Mutations in an antibody Fv modelled against a Streptomyces helicase associated domain-containing protein

An arginine projects from a helix of the target, a Streptomyces helicase associated domain-containing protein, with another arginine about a turn away on either side. An antibody Fv directed at this site was varied by script. Every gain, loss or lack of effect described here was estimated by computation rather than measured, as was every structure.

Target sequence: MRRPRGTSNWAFTRGLRAARTFWRSHPHLDVPRTYKCTADGYPLDLGRWIRERRRNPAQLNREELDALQALDMRWA

Starting Fv: VH: QVQLQQSGTELKKPGASVKISCKATGYTKRSFLMEWIKQRPGHGLEWIGEIFLYAGYTNYNENFKGKATFTANTSSNTVYMQLSSLTSEDSAVYYCARLDGKVRKKYWGQGTLVTVSA VL: DIVMTQSQKFMSTSVGDRVSVTCKASQNVGNNVAWYQEKPGQSPKTLIYSASNRLSGVPDRFTGSASGTDFTLTITNVQSEDLAEYFCQQNSGDTLTFGGGTKLEIK

Computed backbone of the complex, before any changes:
Amino acid sequence: MRRPRGTSNWAFTRGLRAARTFWRSHPHLDVPRTYKCTADGYPLDLGRWIRERRRNPAQLNREELDALQALDMRWA
Amino acid sequence: QVQLQQSGTELKKPGASVKISCKATGYTKRSFLMEWIKQRPGHGLEWIGEIFLYAGYTNYNENFKGKATFTANTSSNTVYMQLSSLTSEDSAVYYCARLDGKVRKKYWGQGTLVTVSA
Amino acid sequence: DIVMTQSQKFMSTSVGDRVSVTCKASQNVGNNVAWYQEKPGQSPKTLIYSASNRLSGVPDRFTGSASGTDFTLTITNVQSEDLAEYFCQQNSGDTLTFGGGTKLEIK
Repeated sequence: MRRPRGTSNWAFTRGLRAARTFWRSHPHLDVPRTYKCTADGYPLDLGRWIRERRRNPAQLNREELDALQALDMRWA
Repeated sequence: QVQLQQSGTELKKPGASVKISCKATGYTKRSFLMEWIKQRPGHGLEWIGEIFLYAGYTNYNENFKGKATFTANTSSNTVYMQLSSLTSEDSAVYYCARLDGKVRKKYWGQGTLVTVSA
Repeated sequence: DIVMTQSQKFMSTSVGDRVSVTCKASQNVGNNVAWYQEKPGQSPKTLIYSASNRLSGVPDRFTGSASGTDFTLTITNVQSEDLAEYFCQQNSGDTLTFGGGTKLEIK
């Protein structure tokens, strides 16, 4: 498994990868509560991952915010 | 409108390396996900991998690990792919591409022809 | 990796005909399949996303469908401008894969 360069935020990168996969198949990141996926071979509740970050955008650094914006994250 | 402009044709000898650029224009977001795709006659399209302008994120097709390396210059909205240790099997057209999630359209660059010959 | 197989490399047809381009995934990909058209001298363009959703501006004679791991692009009333190579692509996995392509020739 490849480590991202620049930062050590592995937890965010794992969720971002799953979000990117969802985004490729859907025109949004409004992930249903019943959506199931895996990331790096382990279960990930992508819906909760997205909702937690949508709820607290002030907790995201600039790079994280820009990355989710690139995947058409709806904040309001 | 988003446009992807790639660098020009490359003629290389075996064992050399090459670096192909892809510049995005008309894109208003500070970050984007860019893909690279190889096309050889008779072999169709092969996804090489992607670079996301977040924390150095790259993701490579296993078949291209050690062959392809992605980098970016975020201030110019330009991504690069370097191919190392070139062989004749690396002779191909290489495309950069970006998916627009809103309109579900993949924008493709014009392609860059790389020819590797002795 | 998820292998996408287009068993027909070449197909030949006539204007007005109906043709079906098929693609089989090596494992369950849900509806996470796109179809691309590459006309001679042009970069590929998207026709279908999510197995059956036609992109805006794509003629309604192009239809995508899915049954299990079998995916089909159907072109009705084929036109001369449909001369192209057609590729499926899965986007379910961490890496993406394309089918080998199907070249459609128009008599």

Numbering is sequential along each chain and follows no antibody scheme. Each mutant was made from, and compared with, the parent sequence, meaning the best design up to that point. Mutations were carried forward only where stated.

Heavy-chain Glu35Arg reversed the charge of a CDR-H1 residue that had no stable contact with the target. Predicted binding was far weaker, and the complex could not be modelled reliably. Position 35 lay near target Arg24, so the new arginine probably brought repulsion and excess bulk to a basic surface.

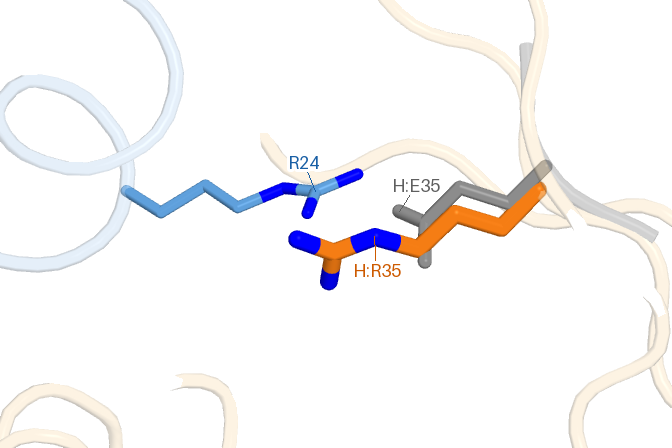
Heavy-chain Glu35Arg laid onto the parent pose, with the old side chain in gray, the new one in orange and target Arg24 in blue. In every panel, a dashed line is a polar contact in that particular model; some don't hold up in repeat predictions, and the text doesn't count them.

Heavy-chain Glu50Tyr/light-chain Asp94Gln replaced two acids. Glu50 in CDR-H2 had formed salt bridges with the central target arginine, Arg20, and with Arg24, while Asp94 in CDR-L3 had paired with target Arg17 and Arg20. Computed binding went down sharply. No dependable pose emerged, plausibly because the arginines had lost their countercharges, although the two mutations were not separated.

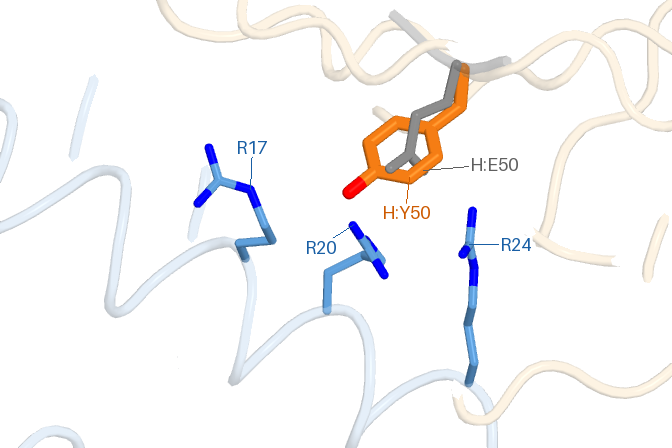
Heavy-chain Glu50Tyr laid onto the parent pose beside target Arg17, Arg20 and Arg24.

Light-chain Leu96Arg altered a CDR-L3 residue that rested against target Arg24. It was predicted to weaken binding greatly, and the Fv could not be placed with confidence. Leucine can lie along the hydrocarbon stem of an arginine, whereas a second arginine would presumably repel it.

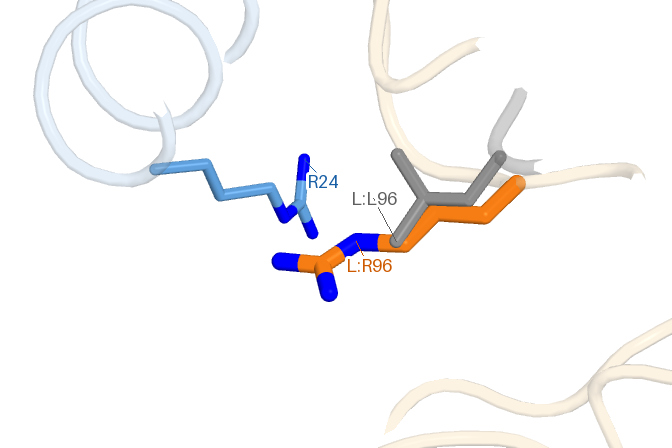
Light-chain Leu96Arg with target Arg24.

Heavy-chain Lys29Leu/Leu33Phe changed two CDR-H1 residues. Lys29 had made a hydrogen bond to the backbone of target Gln69 and a salt bridge with Asp72, and Leu33 had touched target Arg20. Predicted binding was weaker. Leu29 made no lasting contact, while Phe33 reached target Leu16, Arg20 and Leu71. Heavy-chain Phe52 lost its hold on the same two leucines, suggesting that the rings competed for one hydrophobic patch.

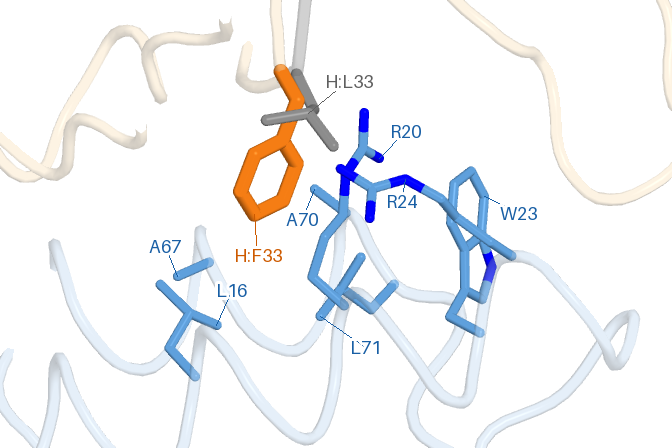
Heavy-chain Leu33Phe among target residues including Leu16, Arg20 and Leu71.

Heavy-chain Lys29Leu alone removed the lysine that engaged target Gln69 and Asp72. Computed binding went up, and this mutant became the parent sequence. Leu29 itself had no steady partner, but heavy-chain Ser31 gained contact with target Ala70, heavy-chain Ala55 met target Glu63 and Asp66, and heavy-chain Arg30 no longer sat near the like charge of target Arg62. The benefit therefore seemed indirect, and it implicated Phe33 in the preceding loss.

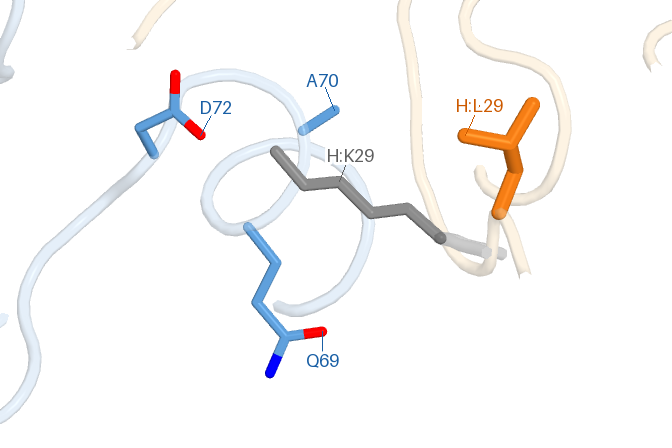
Heavy-chain Lys29Leu with target Gln69, Ala70 and Asp72.

Heavy-chain Ser31Tyr/Phe52Tyr/Tyr57Phe spanned CDR-H1 and CDR-H2. Ser31 had touched target Asp66 and Ala70; Phe52, target Leu16, Ala67, Ala70 and Leu71; and Tyr57, target Phe12, Thr13, Leu16, Glu63 and Ala67. Predicted binding was essentially unchanged. Both exchanged rings kept their partners and Tyr31 added target Gln69, but heavy-chain Arg104 lost hydrogen bonds to the backbone of target Trp23 and Arg24, which may have offset any gain.

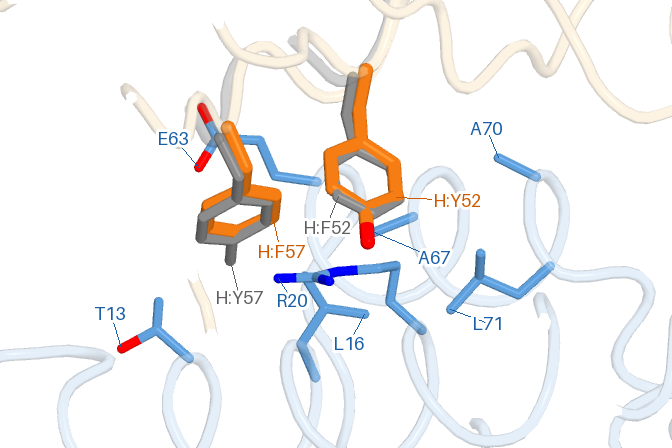
Heavy-chain Phe52Tyr/Tyr57Phe with target residues including Thr13, Leu16, Ala67 and Leu71.

Heavy-chain Phe52Tyr, on the hydrophobic patch, was combined with light-chain Gly30Lys/Gly93Ala. Gly30 had lacked a stable contact, and Gly93 had grazed target Arg20, Thr21 and Arg24. The combination was expected to enhance affinity, and all three mutations were retained. Tyr52 covered the same patch, Lys30 brushed target Tyr35, Ala93 remained marginal, and light-chain Asn32 gained packing against target Ser25. Replacing glycines may have stiffened the loops, but no single mutation could be credited.

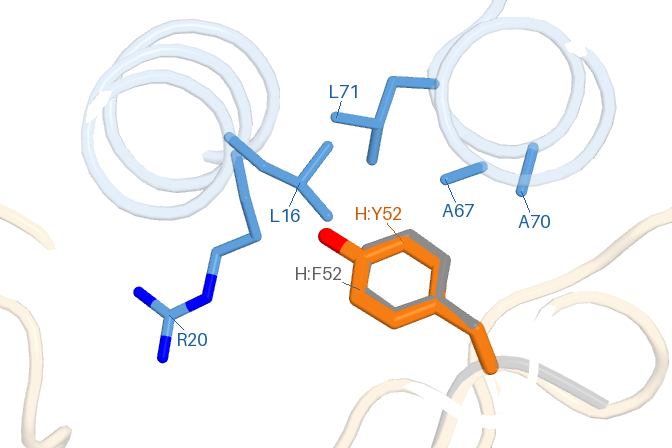
Heavy-chain Phe52Tyr with target Leu16, Arg20, Ala67, Ala70 and Leu71.

Light-chain Ser50Met/Asp94Asn replaced a CDR-L2 serine hydrogen-bonded to the backbone of target Ser25 and an aspartate that engaged target Arg17, Arg20 and Thr21 near Asp40. Computed binding stayed about level. Met50 lay against target Ser25 and His26, and Asn94 kept only its backbone hydrogen bond to target Arg20. New packing and reduced repulsion from target Asp40 may have balanced the lost salt bridge to Arg17.

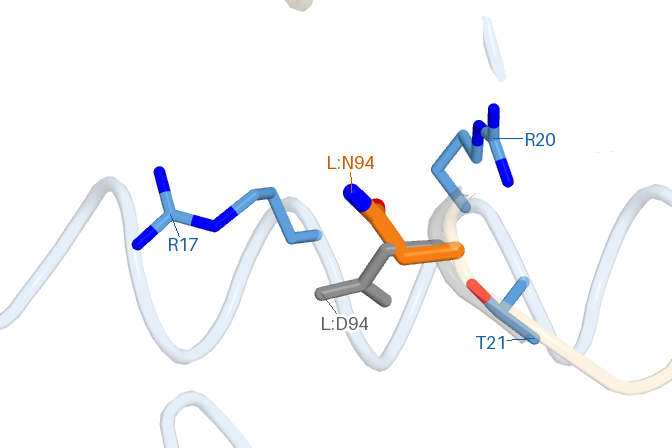
Light-chain Asp94Asn with target Arg17, Arg20 and Thr21.

In heavy-chain Ser31Tyr/Leu33Ile, the original serine had contacted target Asp66 and Ala70, and the leucine target Arg20. Little change in affinity was predicted. Ile33 preserved the arginine contact and Tyr31 again added target Gln69, while heavy-chain Arg30 returned to the vicinity of target Arg62. That repulsion perhaps cancelled the extra packing.

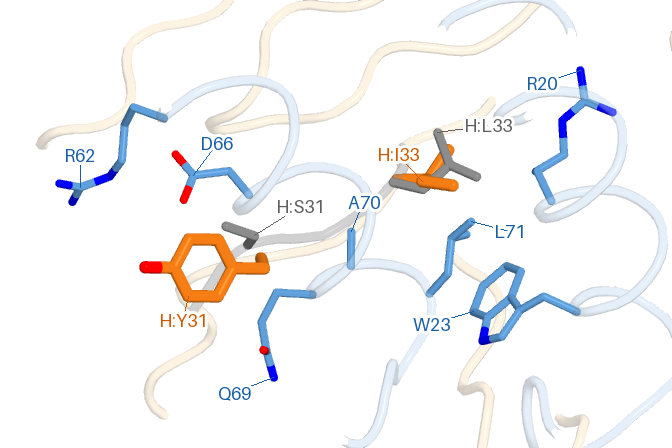
Heavy-chain Ser31Tyr/Leu33Ile with target residues including Arg20, Asp66, Gln69 and Ala70.

Heavy-chain Ala55Pro/light-chain Asn32Asp altered a CDR-H2 alanine nestled against target Glu63, Asp66 and Ala67, and a CDR-L1 asparagine hydrogen-bonded to target Ser25. Predicted binding was much weaker. Asp32 kept its contacts, but Pro55 had none that persisted, and heavy-chain Tyr52 lost target Ala67. A salt bridge from heavy-chain Glu35 to target Arg24, present in the parent sequence, also disappeared. Proline probably distorted the loop, though the added charge could have contributed.

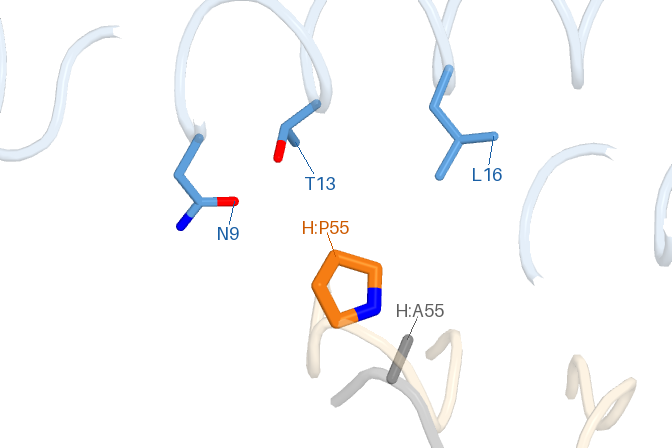
Heavy-chain Ala55Pro with target Asn9, Thr13 and Leu16, the parent Fv being laid onto the new pose.

Heavy-chain Tyr52Asn/Gly101Ser/Arg104Ser changed the ring on the hydrophobic patch and two CDR-H3 residues. Gly101 had skimmed target Trp23, Pro27 and Asp72, and Arg104 had touched target Pro27 and hydrogen-bonded to the backbone of Trp23, Arg24 and His26. The mutations were expected to reduce affinity severely, and no reliable complex was obtained. The shorter side chains at 52 and 104 presumably could neither cover the patch nor reach the carbonyls at the helix end.

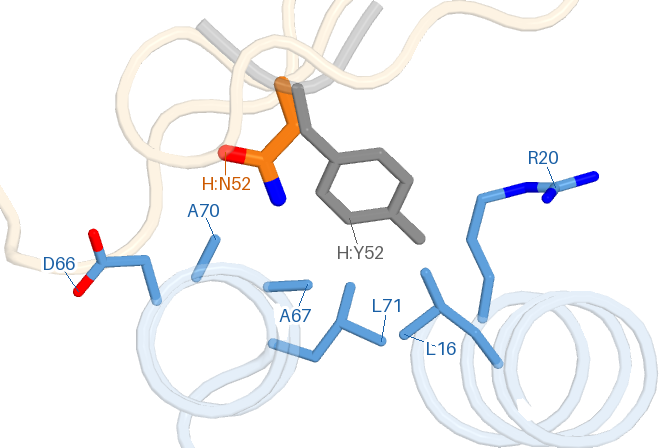
Heavy-chain Tyr52Asn with target residues including Leu16, Ala67, Ala70 and Leu71.

Light-chain Asn32Thr replaced the amide that touched and hydrogen-bonded to target Ser25. The computed effect on binding was neutral. Thr32 kept the packing without the hydrogen bond, which suggested that this bond contributed little or was compensated by new ones elsewhere.

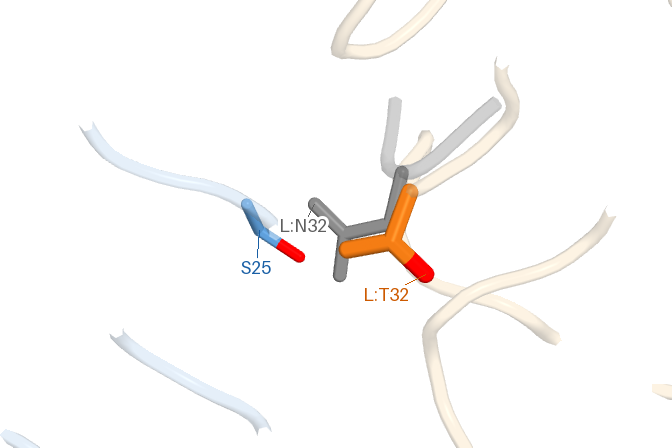
Light-chain Asn32Thr with target Ser25.

Heavy-chain Ser31Tyr/Tyr57Phe enlarged the residue beside target Asp66 and Ala70 and removed the hydroxyl from the ring against target Phe12, Thr13, Leu16, Glu63 and Ala67. The pair was predicted to strengthen binding and entered the parent sequence. Tyr31 added target Gln69, Phe57 added target Glu64, and heavy-chain Arg30 formed a salt bridge with target Asp66. Broader packing was a likely cause. Both mutations had appeared in neutral combinations, however, so their value seemed to depend on the surrounding sequence.

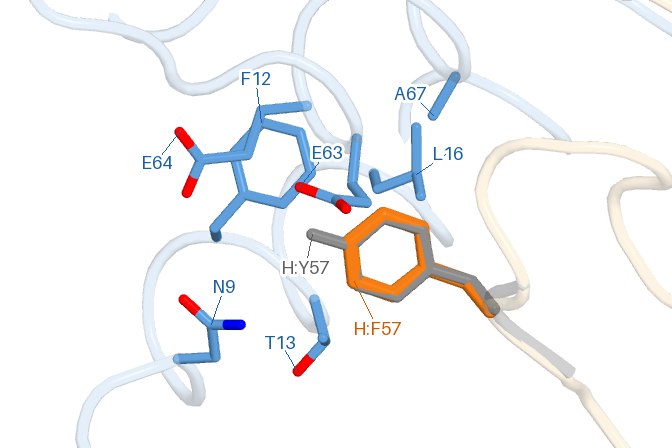
Heavy-chain Tyr57Phe with target residues including Phe12, Leu16, Glu63 and Glu64.

Heavy-chain Phe32Tyr added a hydroxyl to a CDR-H1 ring with no consistent target contact. Computed binding held roughly steady. Tyr32 likewise stayed clear of the target, which probably explained the tolerance despite some exchange of contacts elsewhere.

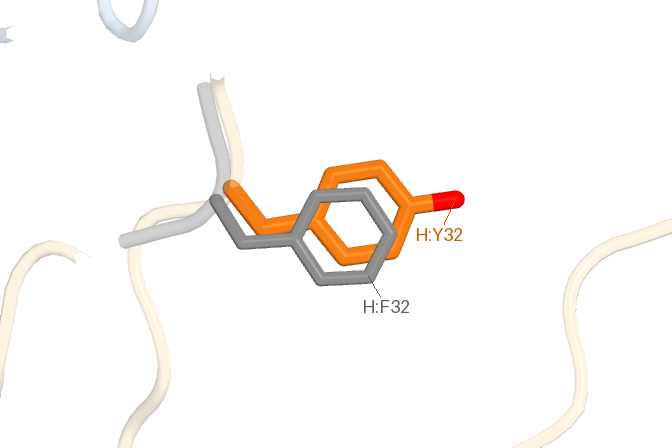
Heavy-chain Phe32Tyr, with no target residue near enough to be drawn.

Heavy-chain Glu50Val/light-chain Asn32Tyr removed the acid bridging target Arg20 and Arg24 and enlarged the residue against target Ser25. Predicted binding was far weaker, with no trustworthy pose. Tyrosine may have crowded the serine, but both mutants lacking heavy-chain Glu50 had now fared similarly, pointing to its salt bridges as the likelier cause.

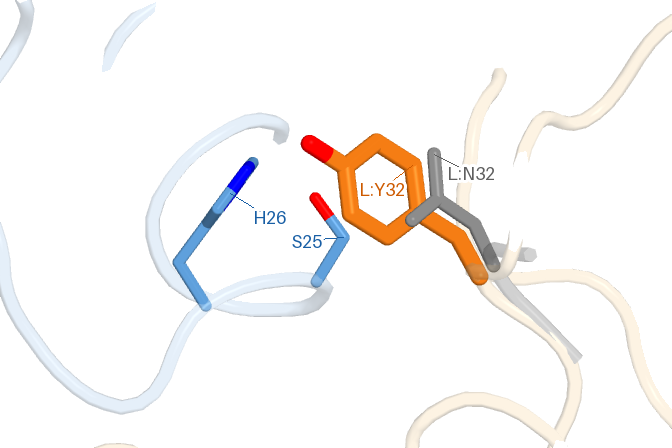
Light-chain Asn32Tyr laid onto the parent pose beside target Ser25 and His26.

Heavy-chain Arg30Ser/light-chain Ser92Arg replaced the arginine paired with target Asp66 and a CDR-L3 serine that only just reached target Thr21. Computed binding went down. Ser30 had no stable contact, and Arg92 merely brushed target Thr21 and Tyr35, apparently too little to make up for the salt bridge.

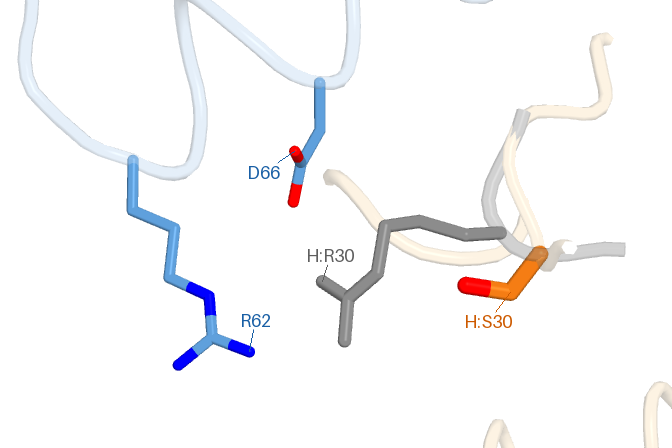
Heavy-chain Arg30Ser with target Arg62 and Asp66.

Heavy-chain Tyr31Asn/Phe57Asn was combined with light-chain Asn32Gln. Tyr31 had covered target Asp66, Gln69 and Ala70, Phe57 had lain between the target helices bearing Leu16 and Ala67, and Asn32 had touched target Ser25. A large reduction in affinity was expected. Asn31, Asn57 and Gln32 hydrogen-bonded to target Asp66, Glu63 and Ser25, respectively, but Asn57 lost target Phe12, Thr13, Glu64 and Ala67, and salt bridges from heavy-chain Arg30 and Glu35 disappeared. The new hydrogen bonds seemed a poor exchange for aromatic packing and charge pairing.

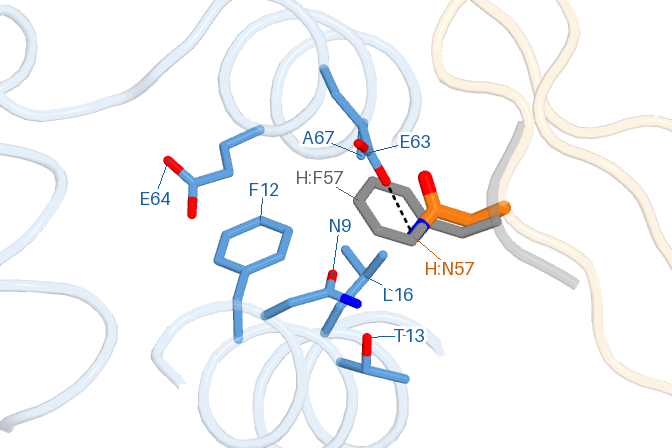
Heavy-chain Phe57Asn with target residues including Phe12, Thr13, Leu16 and Glu63.

The best design overall carried heavy-chain Lys29Leu/Ser31Tyr/Phe52Tyr/Tyr57Phe and light-chain Gly30Lys/Gly93Ala. Its predicted binding was far stronger than that of the starting Fv, and its interface was modelled with confidence.

Final Fv: VH: QVQLQQSGTELKKPGASVKISCKATGYTLRYFLMEWIKQRPGHGLEWIGEIYLYAGFTNYNENFKGKATFTANTSSNTVYMQLSSLTSEDSAVYYCARLDGKVRKKYWGQGTLVTVSA VL: DIVMTQSQKFMSTSVGDRVSVTCKASQNVKNNVAWYQEKPGQSPKTLIYSASNRLSGVPDRFTGSASGTDFTLTITNVQSEDLAEYFCQQNSADTLTFGGGTKLEIK

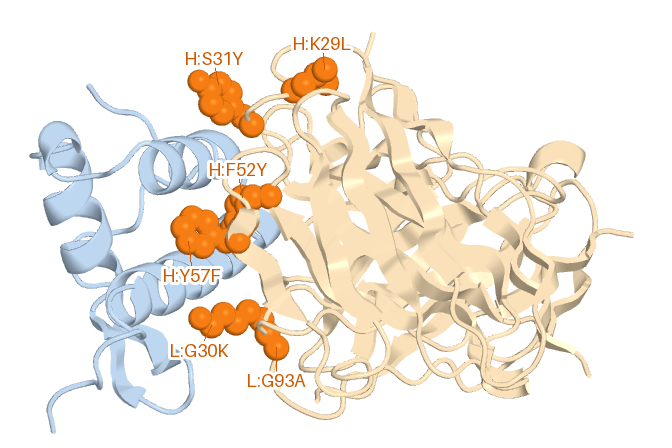
The final complex, with the target in pale blue, the Fv in pale orange and side chains that differ from the start as orange spheres.

The predictions favored a binder that met target Arg20 and Arg24 with acids at heavy-chain 35 and 50, flanked by aliphatic side chains at heavy-chain 33 and light-chain 96. They also favored aromatic rings at heavy-chain 52 and 57 over the patch around target Leu16 and Ala67, with a small alanine at heavy-chain 55. Near target Asp66, the preferred combination was heavy-chain Leu29, Arg30 and Tyr31, while heavy-chain Arg104 held the backbone at the end of the arginine-bearing helix. Several of these preferences rested on combined mutations. Conservative changes at heavy-chain 32 and 33, threonine at light-chain 32 and the light-chain Met50/Asn94 pair appeared tolerable. The predictions argued against new positive charge near target Arg24, loss of heavy-chain Glu50, a bulky ring at heavy-chain 33, proline at heavy-chain 55, and small polar residues in place of the interface aromatics.